Engineer: What surface does this nanobody cover on its target, an FeS cluster biogenesis domain-containing protein from Eubacteriales?

The target sequence is MSIELTQAAKDQLDKMLSDDRYMRIALNKTGCCNFTLDFYVDRMRSKDELIDVDGYGFLISELEKPILDSVVKIDYGRKGIFKDFRAVMR

The starting nanobody is QVQLQESGGGLVQPGGSLRLSCTASESIIDLVWMGWYRQISGKERELVARIITPKGKTDYSDSVKGRFTITRDNTKNTVYLQMNSLKRGDTAVYYCNAFLYGGGRFRLIWGQGTQVTVSS

The predicted pose of the binder on its target:
């Protein structure tokens, strides 16, 4: 997997993560046939896969695996009036 | 806007073969994967096969591995499902679908479906 983290993403992860907490990447259904890729801090669960992205642990399930092949990098930046993580797609 | 059109379904005897085609109405620039699901009567739709971009990795359900082959012709915006050694349990409506990204969201698009019936 060749996903990169921007420096902004690394800086934010350093503030948020701890020894037993990882960044989850989750496919979230927002309508009948619409989805977003969401990021939040979570603990590892039995069906999770822990992956290494630029030295940081991320949690995924089988749902996200095929999508990650299309992700180039993960950034942290402006999303309306607040900041959030986002995936930059090919 | 993007529409998927399936063809190639029909009636076939056990042990026979069919080839399904699915053509997108226009080129899909931000395609994540394209493939086939099926709905066996009384069950939910299930993955049959898909091709994941950009590397062309394929996923197959366990029930079809070794018998079905998915291929893609990018010049025609078309995926094919070659179905060999068909069994009565393969009887289903087969749906083409595509998963694509745009405007910060992923969208799942379905075709109308094509019936495959395996019967003697």
């Amino acid at each position: 997997m060749s996903i990169e983290l921007t420096q902004a993403a690394k800086d934010q992860l350093d503030k948020m993560l701890s020894d037993d907490r990882y960044m989850r990447i989750a496919l979230n259904k927002t309508g009948c046939c619409n989805f977003t890729l969401d990021f939040y801090v979570d603990r590892m669960r039995s069906k999770d896969e822990l992956i290494d992205v630029d030295g940081y642990g991320f949690l995924i399930s089988e749902l996200e695996k095929p999508i990650l092949d299309s992700v180039v990098k993960i950034d942290y930046g402006r999303k309306g009036i607040f900041k959030d993580f986002r995936a930059v797609m090919r | 806007q993007v529409q998927l059109q399936e063809s190639g379904g029909g009636l076939v005897q056990p042990g026979g073969s069919l080839r399904l085609s699915c053509t997108a109405s226009e080129s899909i620039i931000d395609l994540v994967w394209m493939g086939w699901y099926r709905q066996i009567s009384g069950k939910e739709r299930e993955l049959v096969a898909r091709i994941i971009t950009p590397k062309g990795k394929t996923d197959y359900s366990d029930s079809v591995k070794g018998r079905f082959t998915i291929t893609r012709d990018n010049t025609k915006n078309t995926v094919y499902l070659q179905m060999n050694s068909l069994k009565r349990g393969d009887t289903a409506v087969y749906y083409c679908n595509a998963f694509l990204y745009g405007g910060g969201r992923f969208r799942l698009i379905w075709g109308q479906g094509t019936q495959v019936t395996v019967s003697s």

Analyst: It covers a strand region around target Phe35, a helical stretch around Pro66 and Ile67, and Met89 and Arg90 at the chain's end. Numbering is sequential along each chain, not by an antibody scheme. All structures and outcomes here come from computation, and no affinity is measured.

Engineer: The first trial is R105Q in CDR3, where the binder's Arg105 only grazes target Phe35. Does the variant bind less well than the start?

Analyst: No, it is predicted to bind better and becomes the current lead. Gln105 hydrogen-bonds to target Thr30, so the shorter, neutral amide probably suits this spot.

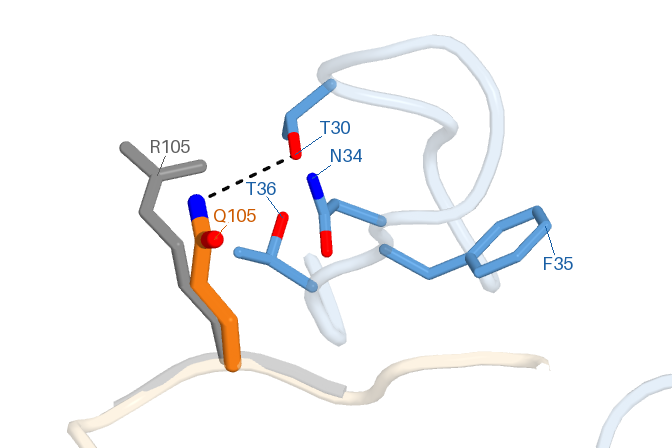
R105Q beside target Thr30, Asn34, Phe35 and Thr36, with the old side chain gray, the new orange and target residues blue. The close-ups each come from a single predicted structure, whose polar contacts are dashed; some don't hold up in repeat predictions, and the text doesn't count them.

Engineer: W33F in CDR1 and I52E in CDR2 replace two residues resting on target Pro66. How should this variant rank?

Analyst: Far below the current lead in predicted binding. Both new residues still touch Pro66, but Glu52 brings negative charge close to target Asp69. Repulsion is plausible, though the smaller ring at 33 may also matter.

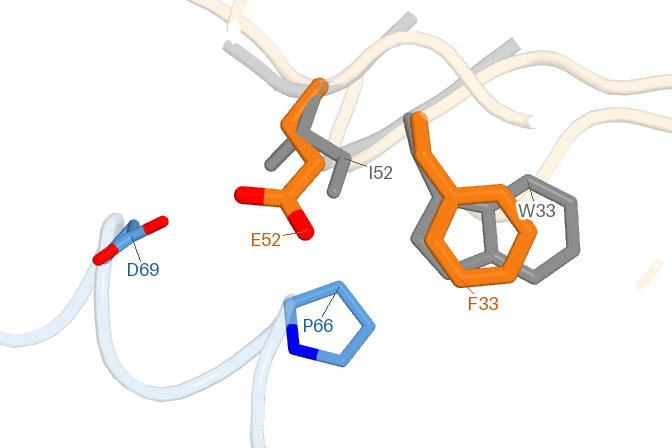
I52E and W33F with target Pro66 and Asp69.

Engineer: CDR2's Lys57 forms a salt bridge with target Asp69, and CDR3's Arg107 skims target Cys33 and Asn34. What do K57T and R107H do to affinity?

Analyst: They raise it in the prediction, and both are carried forward. Thr57 hardly reaches Asp69, but His107 hydrogen-bonds to Asn34, and binder Leu108 now packs against Cys33. These gains may outweigh the lost salt bridge, though neither substitution is isolated.

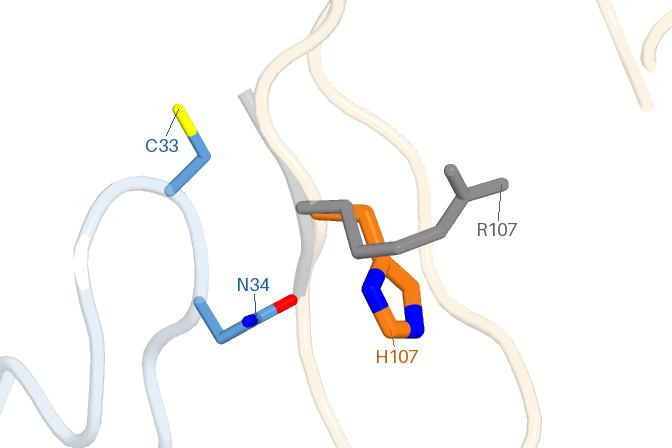
R107H with target Cys33 and Asn34.

Engineer: In CDR3, Phe106 and Leu108 pair backbones with target Phe35 and Cys33 and pack against them. Phe106 also touches target Thr36, Leu37, Ile67 and Met89. Could F106N with L108V weaken the interaction?

Analyst: Yes, it likely weakens it greatly, and no reliable pose emerges. A small, polar asparagine presumably cannot fill the ring's hydrophobic site, but valine may share the blame.

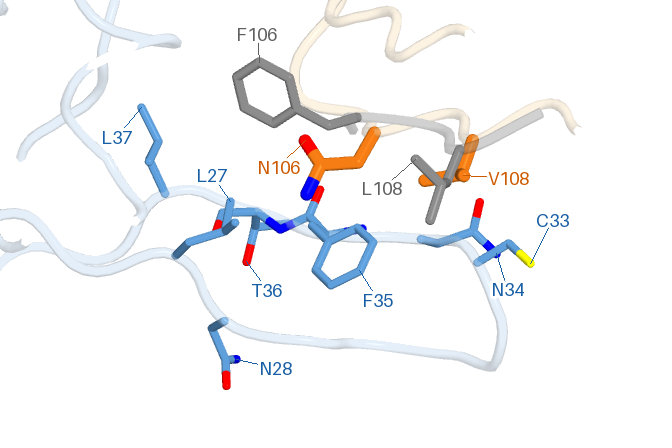
F106N and L108V laid onto the earlier design's pose, with target Leu27, Asn28 and Cys33 through Leu37.

Engineer: CDR3's Phe99 lies against target Leu27, Phe35 and Ile67, while Gln105 bonds to target Thr30 and touches Thr36. Would F99L with Q105I help or hurt?

Analyst: They are expected to hurt badly. Leu99 keeps only Ile67, and Ile105 shifts to target Asn34, losing the hydrogen bond. Binder Trp33 and Ile52 gain packing on target Ile67 and Asp69, apparently too little compensation.

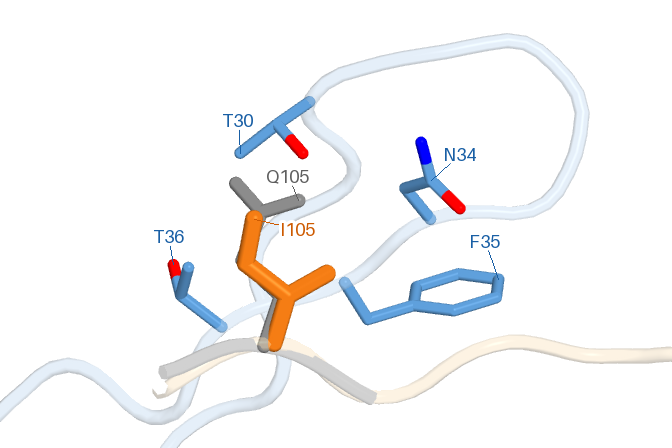
Q105I with target Thr30, Asn34, Phe35 and Thr36.

Engineer: P54G changes a CDR2 proline touching target Asp69 and Arg90, and F99W enlarges the ring on Leu27, Phe35 and Ile67. Is the binder improved?

Analyst: It appears not; predicted binding falls sharply, with no dependable pose. Glycine could loosen the loop, or tryptophan could crowd the patch.

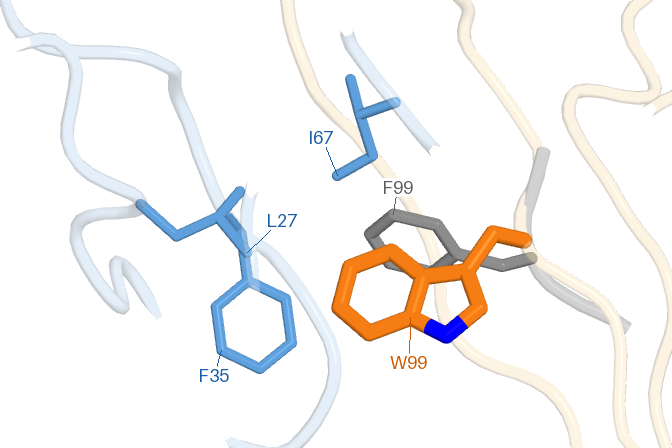
F99W with target Leu27, Phe35 and Ile67.

Engineer: Q105R and H107R restore the arginines, replacing hydrogen-bond partners of target Thr30 and Asn34. Does this variant bind less well?

Analyst: Yes, much less well by prediction. Arg105 bonds to Asn34 instead, Arg107 makes only glancing contact, and binder Leu108 loses its packing on target Cys33. The shorter polar pair seems to fit this edge better.

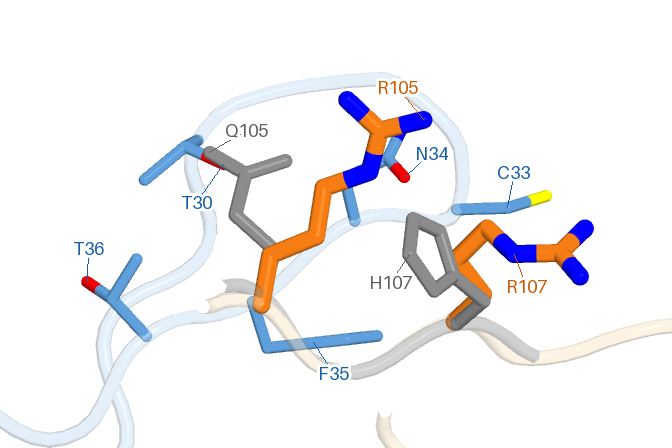
Q105R and H107R with target Thr30 and Cys33 through Thr36.

Engineer: Next come D30N, where CDR1's Asp30 brushes target Arg90, and I52T, where Ile52 rests on target Pro66. Where does this pair rank?

Analyst: Above the current lead in predicted binding, so both stay. Asn30 has no lasting contact, while Thr52 keeps Pro66 and hydrogen-bonds to target Asp69, as Thr57 now does. Binder Val32 and Pro54 gain target Ser70, though Pro54 leaves Asp69 and Leu108 loses its packing. Hydroxyls suit a carboxylate, a plausible explanation, but D30N could contribute.

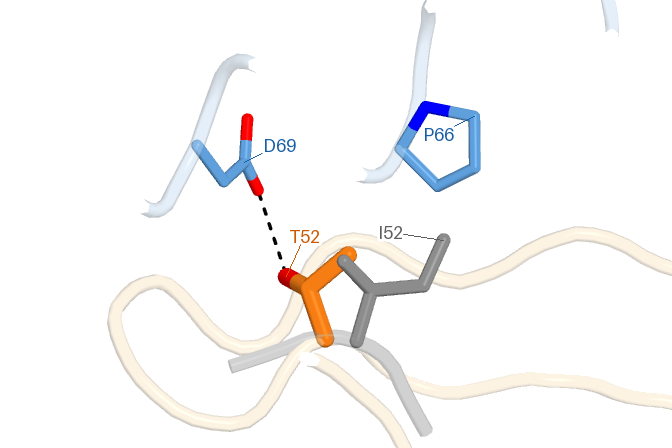
I52T with target Pro66 and Asp69.

Engineer: Phe106 spans target Phe35, Thr36, Leu37, Ile67 and Met89, and Leu108 pairs backbones with Cys33. What do F106I and L108V do to affinity?

Analyst: They lower the predicted affinity steeply, leaving the pose uncertain. Hydrophobicity alone may not suffice at 106, although this pair again includes L108V.

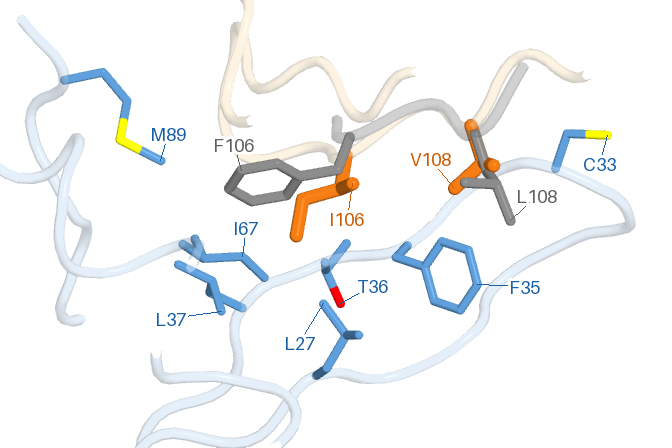
F106I and L108V with target Leu27, Cys33, Phe35, Thr36, Leu37, Ile67 and Met89.

Engineer: In CDR2, Arg50 packs against target Pro66, and Lys55 against Asp69. Could R50N with K55N weaken the interaction?

Analyst: Yes, it likely does. Asn50 loses steady contact, and Asn55 touches Asp69 without a positive charge. Lost reach or lost attraction could explain it, despite binder Pro54 and Leu108 regaining target Asp69 and Phe35.

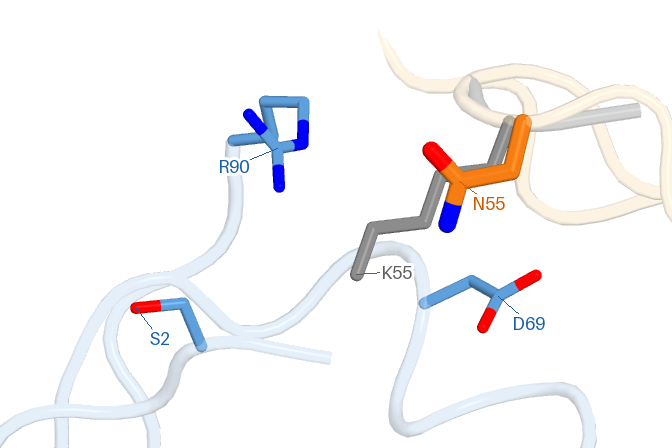
K55N with target Ser2, Asp69 and Arg90.

Engineer: Pro54 now touches target Ser70 and Arg90, and CDR3's Tyr101 lies on target Met89. Would P54T with Y101R help or hurt?

Analyst: The prediction is that they hurt severely. Thr54 and Arg101 keep those contacts and add hydrogen bonds to the backbones of target Asp69 and Arg90. However, binder Val32, Gln105 and Phe106 lose their links to target Ser70, Thr30 and Leu37, respectively. The new bonds may come at the expense of overall fit.

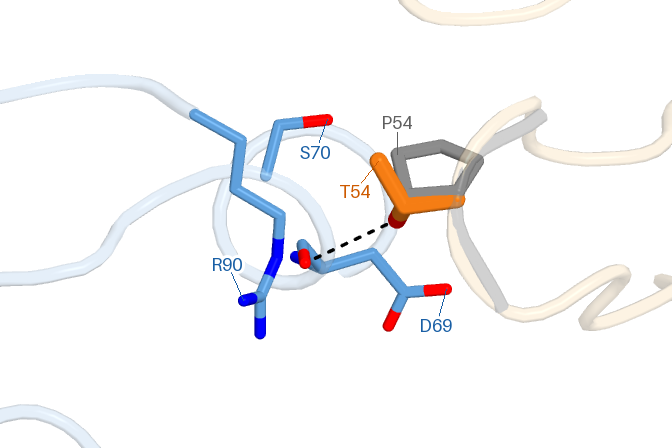
P54T with target Asp69, Ser70 and Arg90.

Engineer: R50Y changes the arginine on target Pro66, and F99G removes the ring on Leu27, Phe35 and Ile67. Is that an improvement?

Analyst: It appears not; modelled binding is far worse. Tyr50 touches target Lys65 and Pro66, but Gly99 holds nothing steadily. Binder Trp33 and Phe106 pick up Ile67 and Leu27, while Val32 and Pro54 lose helix contacts. A gap at 99 may be shifting the interface, though Tyr50 could too.

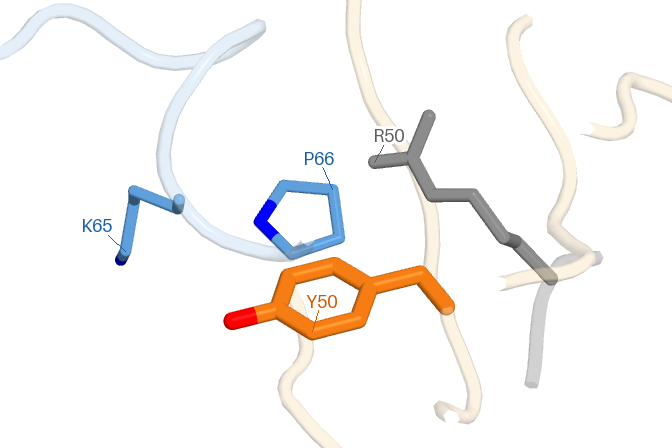
R50Y with target Lys65 and Pro66.

Engineer: Y101F removes the hydroxyl from the ring on target Met89. Does it bind less well?

Analyst: No, about as well in the prediction, and the current lead keeps tyrosine. Phe101 still packs on Met89, so the hydroxyl seems dispensable. Binder Leu108 gains target Phe35, while Gln105 loses its bond to Thr30, suggesting that bond is not essential.

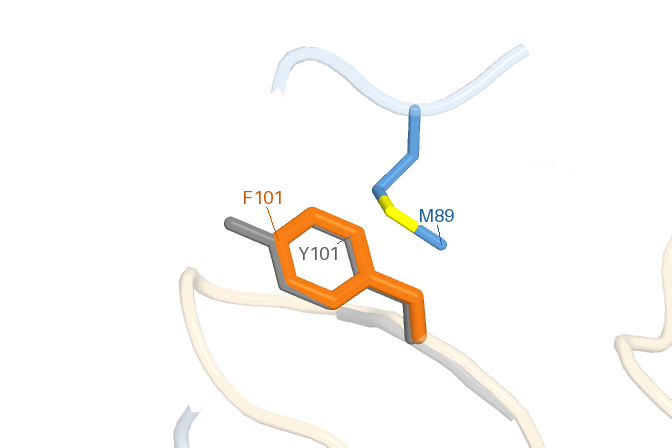
Y101F with target Met89.

Engineer: Gln105 contacts target Thr30 and Thr36, and Leu108 pairs backbones with Cys33. How should Q105L with L108E rank?

Analyst: Below the current lead in expected binding. Leu105 moves to target Asn34, and binder Val32 loses target Ser70. Glu108 keeps the backbone bond and touches target Phe35. Lost polarity at 105 or charge beside an aromatic ring could be responsible.

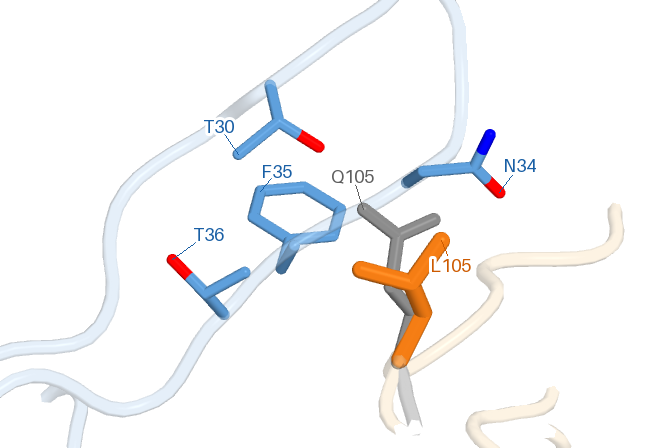
Q105L with target Thr30, Asn34, Phe35 and Thr36.

Engineer: Phe106 bonds to the backbone of target Phe35 and packs on it, Thr36, Leu37, Ile67 and Met89. What does F106M alone do to affinity?

Analyst: It lowers predicted affinity greatly. Met106 keeps everything except Thr36, and binder Leu108 gains Phe35, so the contacts hardly explain the drop. A flat, rigid ring probably fills this site better than a flexible chain.

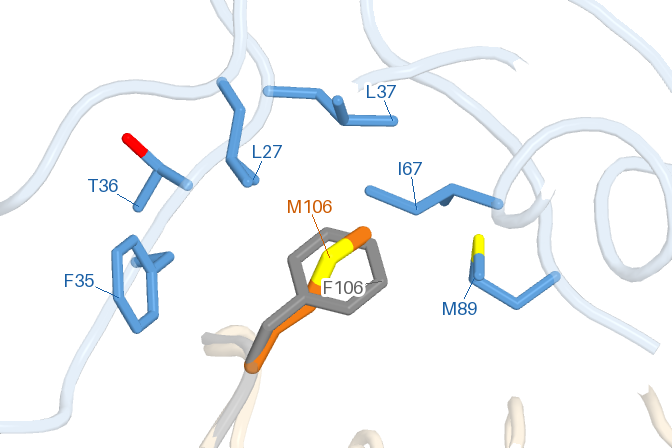
F106M with target Leu27, Phe35, Thr36, Leu37, Ile67 and Met89.

Engineer: Could R50Y with F99Y weaken the interaction? Arg50 rests on target Pro66, and Phe99 on Leu27, Phe35 and Ile67.

Analyst: Yes, a large loss is predicted, with no trustworthy pose. Burying a hydroxyl at 99 may be costly, but Tyr50 appears only in poorly ranked pairs and cannot be cleared.

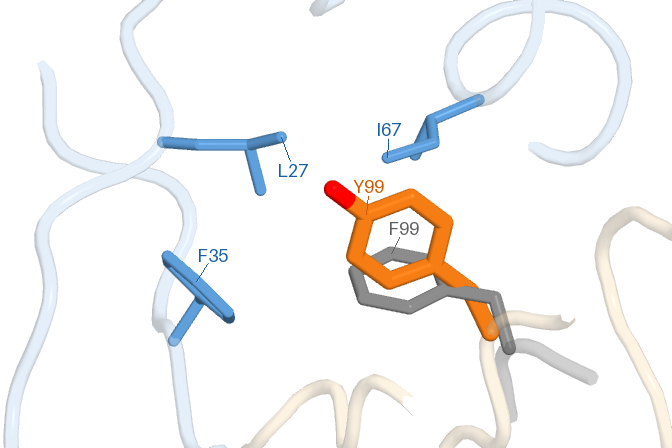
F99Y with target Leu27, Phe35 and Ile67.

Engineer: Which design comes out best overall?

Analyst: The one carrying D30N, I52T, K57T, R105Q and R107H. It is predicted to bind far better than the start, with a confidently modelled interface.

Its sequence is QVQLQESGGGLVQPGGSLRLSCTASESIINLVWMGWYRQISGKERELVARITTPKGTTDYSDSVKGRFTITRDNTKNTVYLQMNSLKRGDTAVYYCNAFLYGGGQFHLIWGQGTQVTVSS

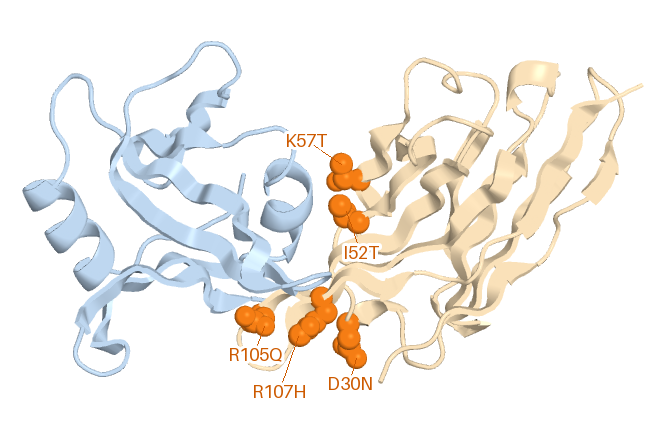
The whole final complex, with the target pale blue, the binder pale orange and side chains that differ from the start as orange spheres.

Engineer: So what does this target want from a binder?

Analyst: The predictions favor phenylalanines at binder 99 and 106, covering target Leu27, Phe35, Leu37 and Ile67 between them. The evidence is firmest at 106, since 99 never changes alone. They also favor CDR3 backbone pairing with target Cys33 and Phe35, glutamine at 105 and histidine at 107 toward Thr30 and Asn34, and either tyrosine or phenylalanine at 101 on Met89.

Along the target's helix, they favor threonines at binder 52 and 57 bonding to Asp69, with Trp33, Arg50, Pro54 and Lys55 retained, though that evidence comes from paired substitutions. They disfavor negative charge near Asp69, replacing either central phenylalanine, arginines at both 105 and 107, and new hydrogen bonds that come with a poorer fit elsewhere.